Mutating a minibinder against pantoate--beta-alanine ligase

The target was pantoate--beta-alanine ligase from Gammaproteobacteria.

Target sequence: MNLMIIDDESAEFADAVKQKIVEFNQLHWQTLKRQNLGLKLQDEDGNLLAGLSGKTFGNWLLIDYLWVDAALRQQNIGSRLLLEAESKAKQRGCQFVLLDTLDFQAKPFYERHGYRVQWVQQAYPETGSKFFMVKVL

Starting binder sequence: SIAEEVRRNIESVEIMIMGQEGEQRRELRRRLSVLRGQAARNEADPEKLAAIQRQLERLFFEILGLLMGQ

The two are predicted to dock like this:
Amino acid sequence: MNLMIIDDESAEFADAVKQKIVEFNQLHWQTLKRQNLGLKLQDEDGNLLAGLSGKTFGNWLLIDYLWVDAALRQQNIGSRLLLEAESKAKQRGCQFVLLDTLDFQAKPFYERHGYRVQWVQQAYPETGSKFFMVKVL
Amino acid sequence: SIAEEVRRNIESVEIMIMGQEGEQRRELRRRLSVLRGQAARNEADPEKLAAIQRQLERLFFEILGLLMGQ
């Protein structure tokens, strides 16, 4: 077999490689399912005012995004969404929550809710830091 | 100090491993146990502790990749 290394920077190729990894991982996790978790607050017209999105997978809640409209920040909306997500994850059997946040984002907010930094990725993307944080439910 | 950082990172990897189950958790614990032993034997050797730190980072992100579907 003649094997050549070929450059391919297309998104389609990146997706193809990702699918090979997904297939490999599914051989090990056949009984585990990722389940979306989403919470939102809307005004009377249906405009999004705040939201939390993530997934549960085995023992973990993985929080992807938490956003609150600037006009609502003084009303503890972020805290309410976070606590509700933790409660729902606990009802699904989760024992841990994982998230990441950037050095200029909301690290103190998560620390107040019992999240602790587990790893700091330095120079992210060039000069800042990314914090991987975990809470034990 | 580098020794304190290694100890903290061992604890962080331990937490990540506690969230795994079955044979995967057992294998990850075995790998961490080796690193823990190496750290204890080399507590006064900054160069070896730095190498152990890099292995802990690899292990942390390996577990993270499993969680994120990567």

All structures and effects on binding below are a prediction model's presumably reasonable guesses, and none was measured.

Round 1. G19K put a lysine in the binder's helix 1, where the backbone of Gly19 hydrogen-bonded to target Asn59 and Trp60. Computed binding went down sharply, and the starting design remained the parent. The variant could not be placed reliably on the target, perhaps because such a close backbone approach left no room for a side chain.

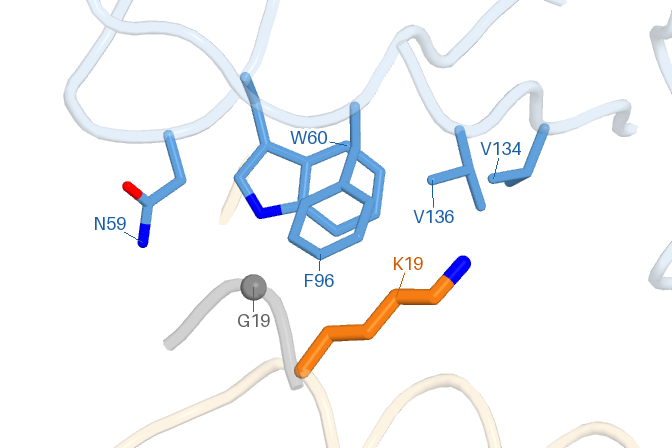
G19K, with the old residue gray, the new one orange, and target residues including Asn59 and Trp60 blue. These views use one predicted model apiece and draw its polar contacts as dashes; the discussion ignores those that don't recur across predictions.

Round 2. M16Y replaced a helix 1 methionine that grazed target Trp60 and Val134. The result was a large drop in computed binding. No dependable binding arrangement emerged, and the rigid ring may have fitted poorly where a flexible chain could adapt.

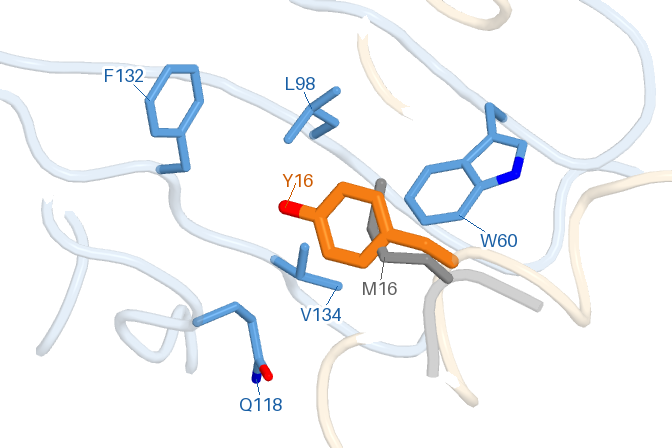
M16Y beside target Trp60, Leu98 and Val134.

Round 3. In helix 3, F60L changed a phenylalanine that lay against target Gln118, Trp119 and Phe132. Computed binding fell steeply. The binder's placement became uncertain, suggesting that leucine could not replace a broad ring on this largely aromatic patch.

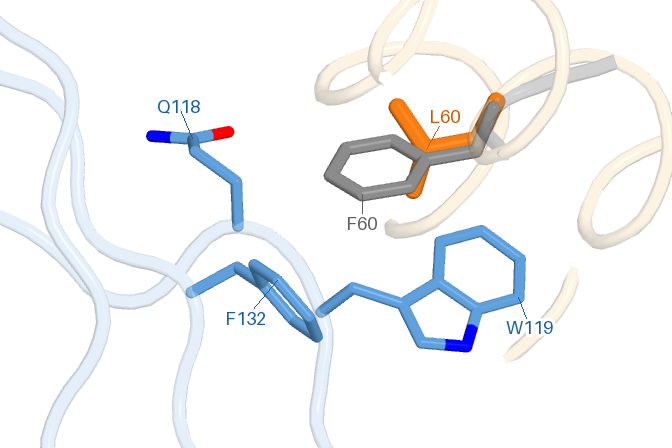
F60L, overlaid on the parent's pose, with target Gln118, Trp119 and Phe132.

Round 4. N9Q/M68R changed binder Asn9, which rested on target Trp119, and binder Met68, which brushed target Arg34, Leu62 and Leu98. Computed binding went up, and this variant became the parent. Gln9 stayed on the tryptophan, Arg68 formed a salt bridge with target Asp100, and binder Ile15 settled against target Phe96. The charge pairing plausibly helped, but neither mutation was tested alone.

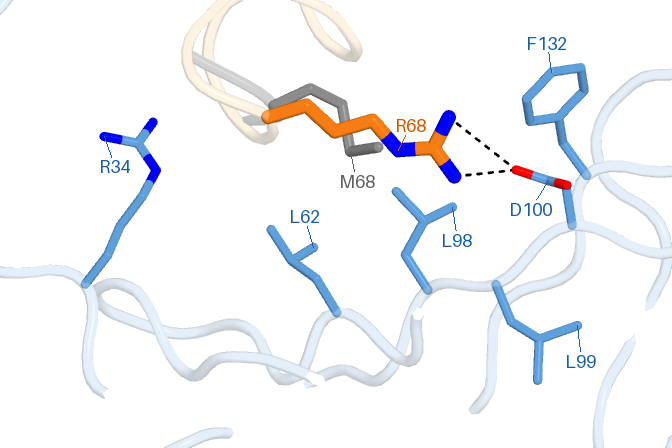
M68R with target Arg34, Leu62, Leu98 and Asp100.

Round 5. F60W enlarged the binder ring that sat against target Gln118, Trp119 and Phe132. This sent computed binding down. The new tryptophan kept the aromatic partners but lost the glutamine, and binder Leu56 came away from target Trp119. The bigger ring probably disturbed the packing around it.

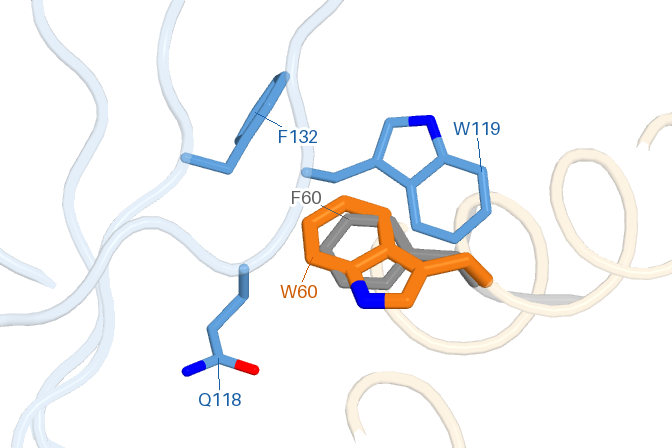
F60W with target Gln118, Trp119 and Phe132.

Round 6. L28F/E57Q altered binder Leu28 in helix 2, which had no lasting contact with the target, and Glu57 in helix 3, which leaned on target Trp119. Computed binding held about level, so the parent was kept. Phe28 likewise found no steady partner, while Gln57 preserved the tryptophan contact, as its similar shape would suggest.

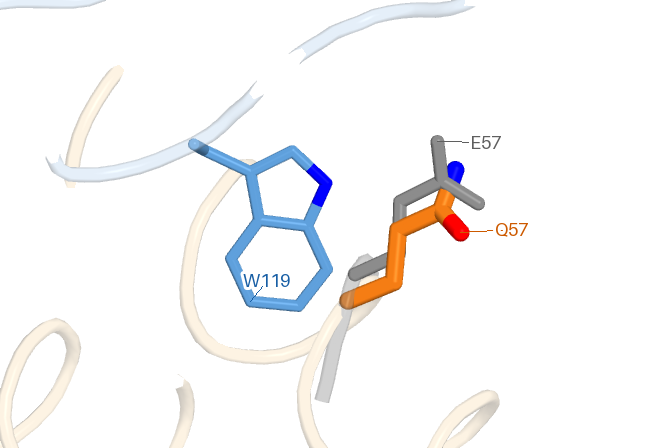
E57Q next to target Trp119.

Round 7. Q9M exchanged the binder's polar glutamine on target Trp119 for a hydrophobic side chain. Computed binding went far down. Met9 still touched the tryptophan, but binder Ile15 and Leu56 lost their respective contacts with target Phe96 and Trp119. An amide here, whether asparagine or glutamine, may have helped the helices sit properly.

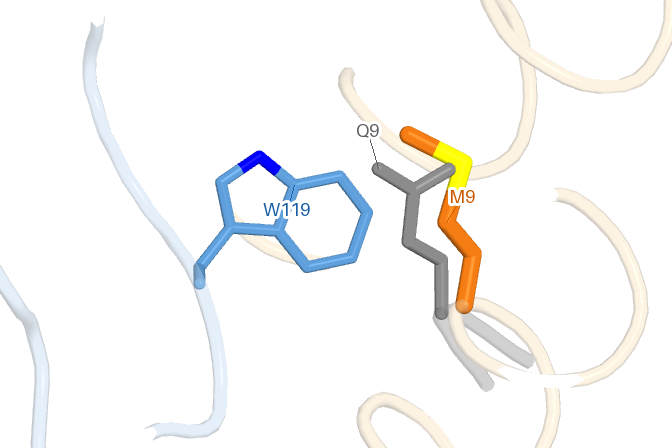
Q9M next to target Trp119.

Round 8. L56R/L67F replaced two leucines in the binder's helix 3. Leu56 touched target Trp119, while Leu67 lay on target Trp60 and hydrogen-bonded through its backbone to target Arg34. Computed binding dropped heavily, and no convincing complex was predicted. A charge at 56, extra bulk at 67, or both could have been responsible.

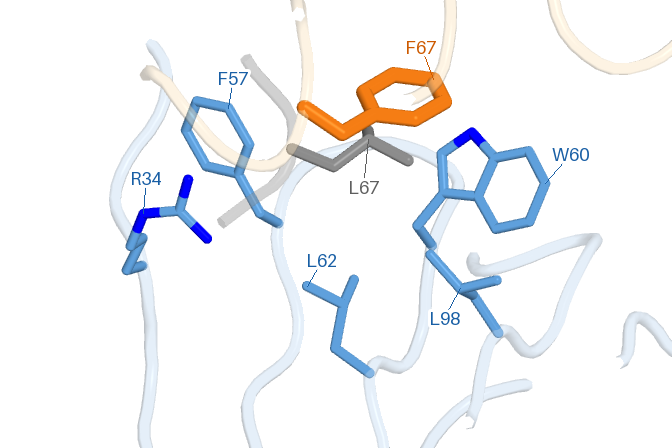
L67F among target Arg34, Phe57, Trp60 and Leu62.

Round 9. E57Q, now alone, removed the charge from the binder glutamate lying against target Trp119. Computed binding was essentially unchanged, and the mutation was not carried forward. Gln57 kept the contact, although binder Ile15 left target Phe96. The negative charge appeared dispensable.

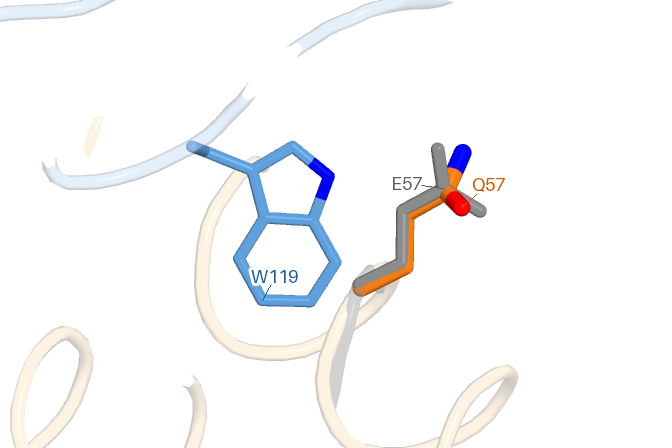
E57Q and target Trp119.

Round 10. Q53Y put a ring in helix 3, where the binder's glutamine only skimmed target Trp119. Down went computed binding, by a wide margin. Tyr53 did press against the tryptophan, while binder Ile15 lost target Phe96. That same loss had been tolerated in round 9, so the contacts did not explain the drop.

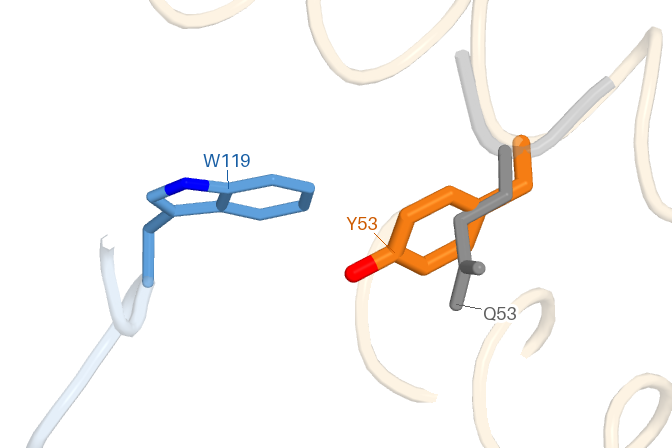
Q53Y beside target Trp119.

Round 11. L64V shortened a helix 3 leucine that contacted target Leu98 and Phe132. Computed binding went up, making N9Q/L64V/M68R the parent. Val64 retained only target Leu98, but binder Met16 now nestled against target Trp60 and Leu98, and binder Phe61 reached target Gln121. The smaller side chain probably let its neighbours seat more closely.

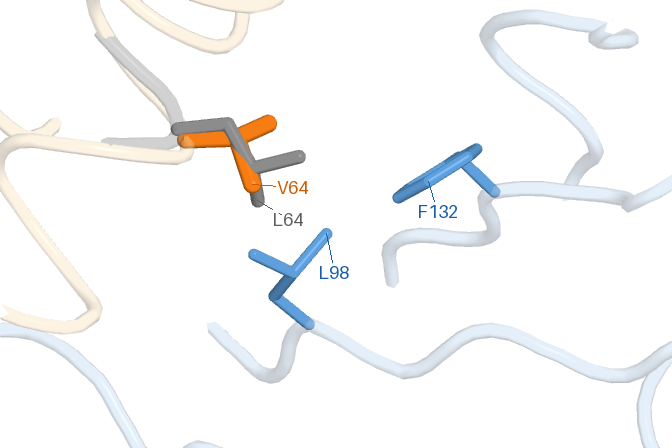
L64V with target Leu98 and Phe132.

Round 12. S12N/G69W changed binder Ser12, which lay against target Gln118 and hydrogen-bonded to its backbone and side chain, and binder Gly69, a tail residue grazing target Arg34. A steep fall in computed binding followed. Asn12 lost the bond to the glutamine's side chain, and Trp69 made only glancing contacts. Binder Met16 also left target Leu98, and binder Leu67 left target Phe57. Either mutation could have shifted the fit.

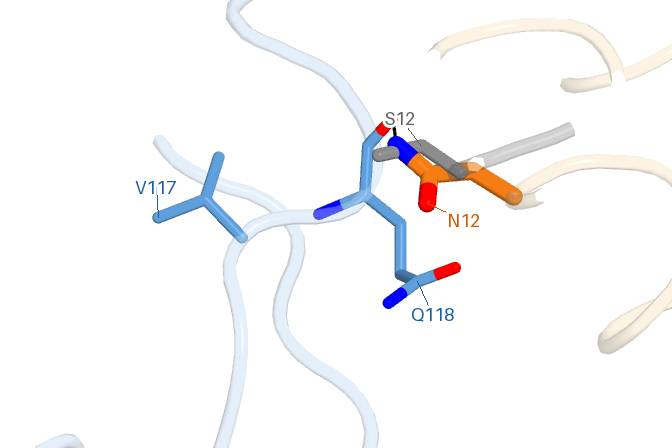
S12N with target Val117 and Gln118.

Round 13. R68Y/G69I replaced the binder arginine paired with target Asp100 and the glycine near target Arg34. Computed binding went down a long way. Tyr68 hydrogen-bonded to the aspartate and touched target Leu98, while Ile69 met target Ile21. However, binder Phe61, Leu66 and Leu67 lost their respective contacts with target Gln121, Arg34 and Phe57. The new side chains may have pulled helix 3 out of position.

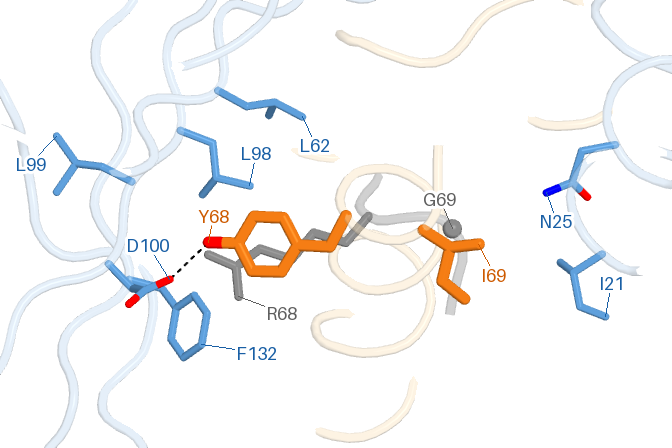
R68Y/G69I with target Ile21, Leu98 and Asp100.

Round 14. Q20L/R68H changed a binder loop glutamine that brushed target Trp60, along with the arginine bridging to target Asp100. Computed binding hardly moved, and the parent stayed. Leu20 remained peripheral, and His68 rested on target Leu62 with no salt bridge. The bridge therefore seemed replaceable, at least in this pairing.

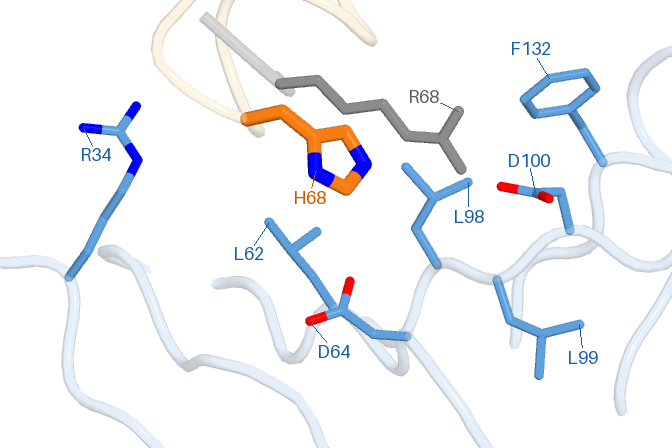
R68H with target Leu62, Leu98 and Asp100.

Round 15. M16Y was tried again, now that the binder's methionine sat firmly against target Trp60 and Leu98. Computed binding plunged. Tyr16 kept those partners and added target Gln118 and Val134, but binder Glu21, Phe60 and Leu67 parted from target Asn59, Gln118 and Phe57, respectively. The ring apparently made room for itself at the expense of the wider interface.

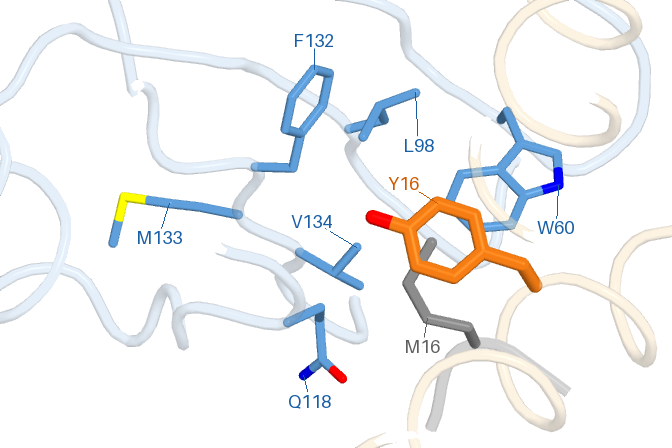
M16Y among target Trp60, Leu98, Gln118 and Val134.

Round 16. M16I substituted a branched side chain for the same methionine on target Trp60 and Leu98. Computed binding went down. Ile16 held the tryptophan but missed the leucine, suggesting that methionine's reach and flexibility mattered as well as its hydrophobicity.

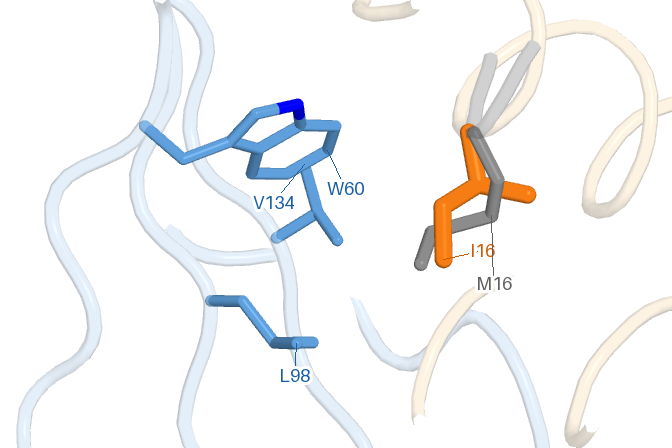
M16I with target Trp60, Leu98 and Val134.

Round 17. F60V removed the binder ring facing target Gln118, Trp119 and Phe132. The loss in computed binding was large. Val60 reached only the tryptophan, which gained contacts with binder Val13 and Glu57 but lost binder Phe61. Binder Met16 also came off target Trp60 and Leu98. The interface seemed to rearrange around a space that valine could not fill.

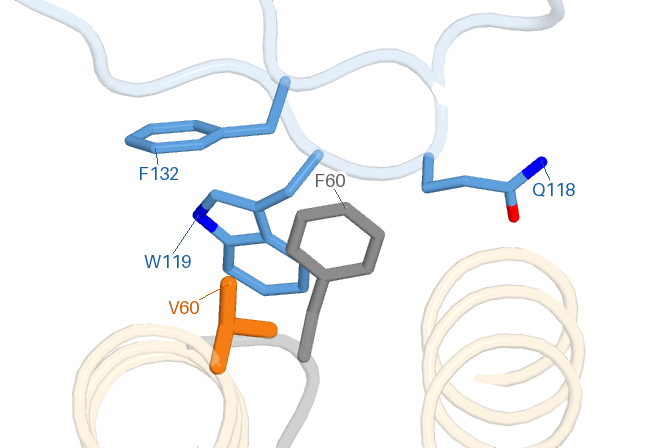
F60V with target Gln118, Trp119 and Phe132.

Round 18. L56F/L67F enlarged binder Leu56, on target Trp119, and binder Leu67, which lay among target Phe57, Trp60 and Leu62 with its backbone bonded to target Arg34. Computed binding went sharply down, leaving no trustworthy placement. Crowding at 67 would account for both this result and round 8, but L67F was never tested alone.

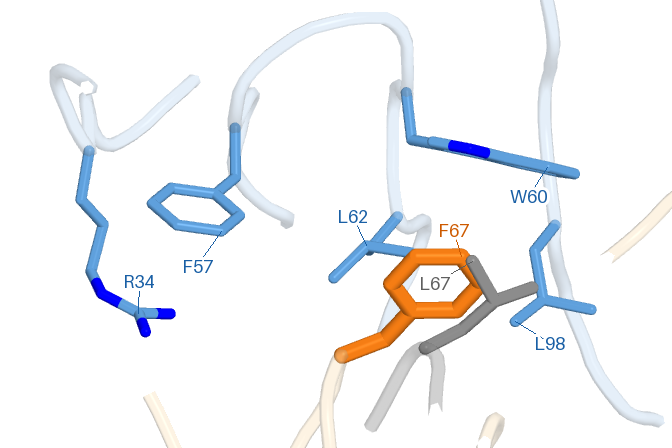
L67F with target Arg34, Phe57, Trp60 and Leu62.

Round 19. S12N/F61N changed the binder serine bonded to target Gln118 and the phenylalanine against target Trp119, Gln121 and Phe132. Computed binding fell far below the parent's. Asn12 again lacked the bond to the glutamine's side chain, Asn61 found no steady partner, and binder Leu67 left target Phe57. Lost aromatic packing and lost hydrogen bonding could both have contributed.

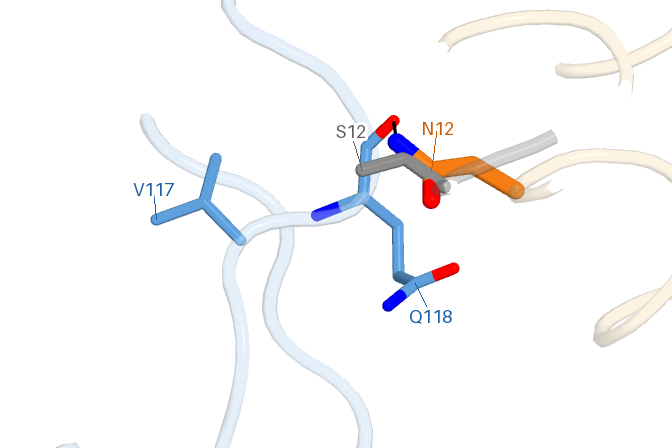
S12N beside target Val117 and Gln118.

The best design was the parent from round 11, N9Q/L64V/M68R, whose computed binding was far above that of the start.

Final binder sequence: SIAEEVRRQIESVEIMIMGQEGEQRRELRRRLSVLRGQAARNEADPEKLAAIQRQLERLFFEIVGLLRGQ

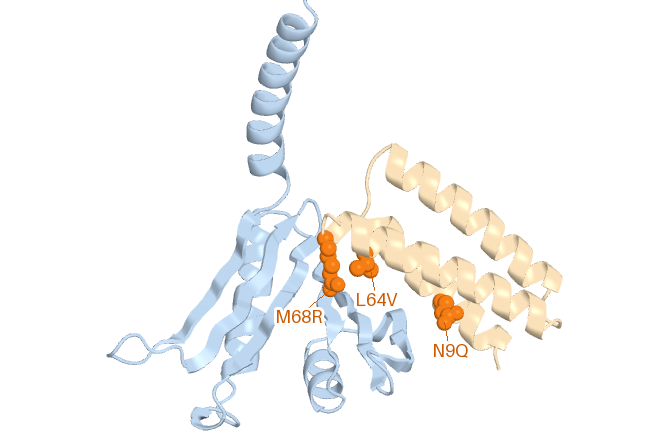
The final complex, with the target pale blue, the binder pale orange, and side chains that differ from the start as orange spheres.

The predictions favored a binder that laid helices 1 and 3 across the target's strands, covering Trp119 and Phe132 as well as Trp60, Leu62 and Leu98. The clearest preferences in the binder were for phenylalanine at 60, flexible methionine at 16, glycine over lysine at 19, and valine over leucine at 64. Glutamine was preferred to methionine at 9 and to tyrosine at 53.

Paired mutations gave less direct support for keeping a small hydrogen-bonding serine at 12, an aromatic ring at 61, leucines at 56 and 67, and glycine at 69. Arginine at 68 paired with target Asp100, though histidine appeared tolerable, and position 57 accepted glutamate or glutamine. The predictions argued against shrinking binder Phe60 or adding bulky rings at the interface, where a new local contact often came with losses elsewhere.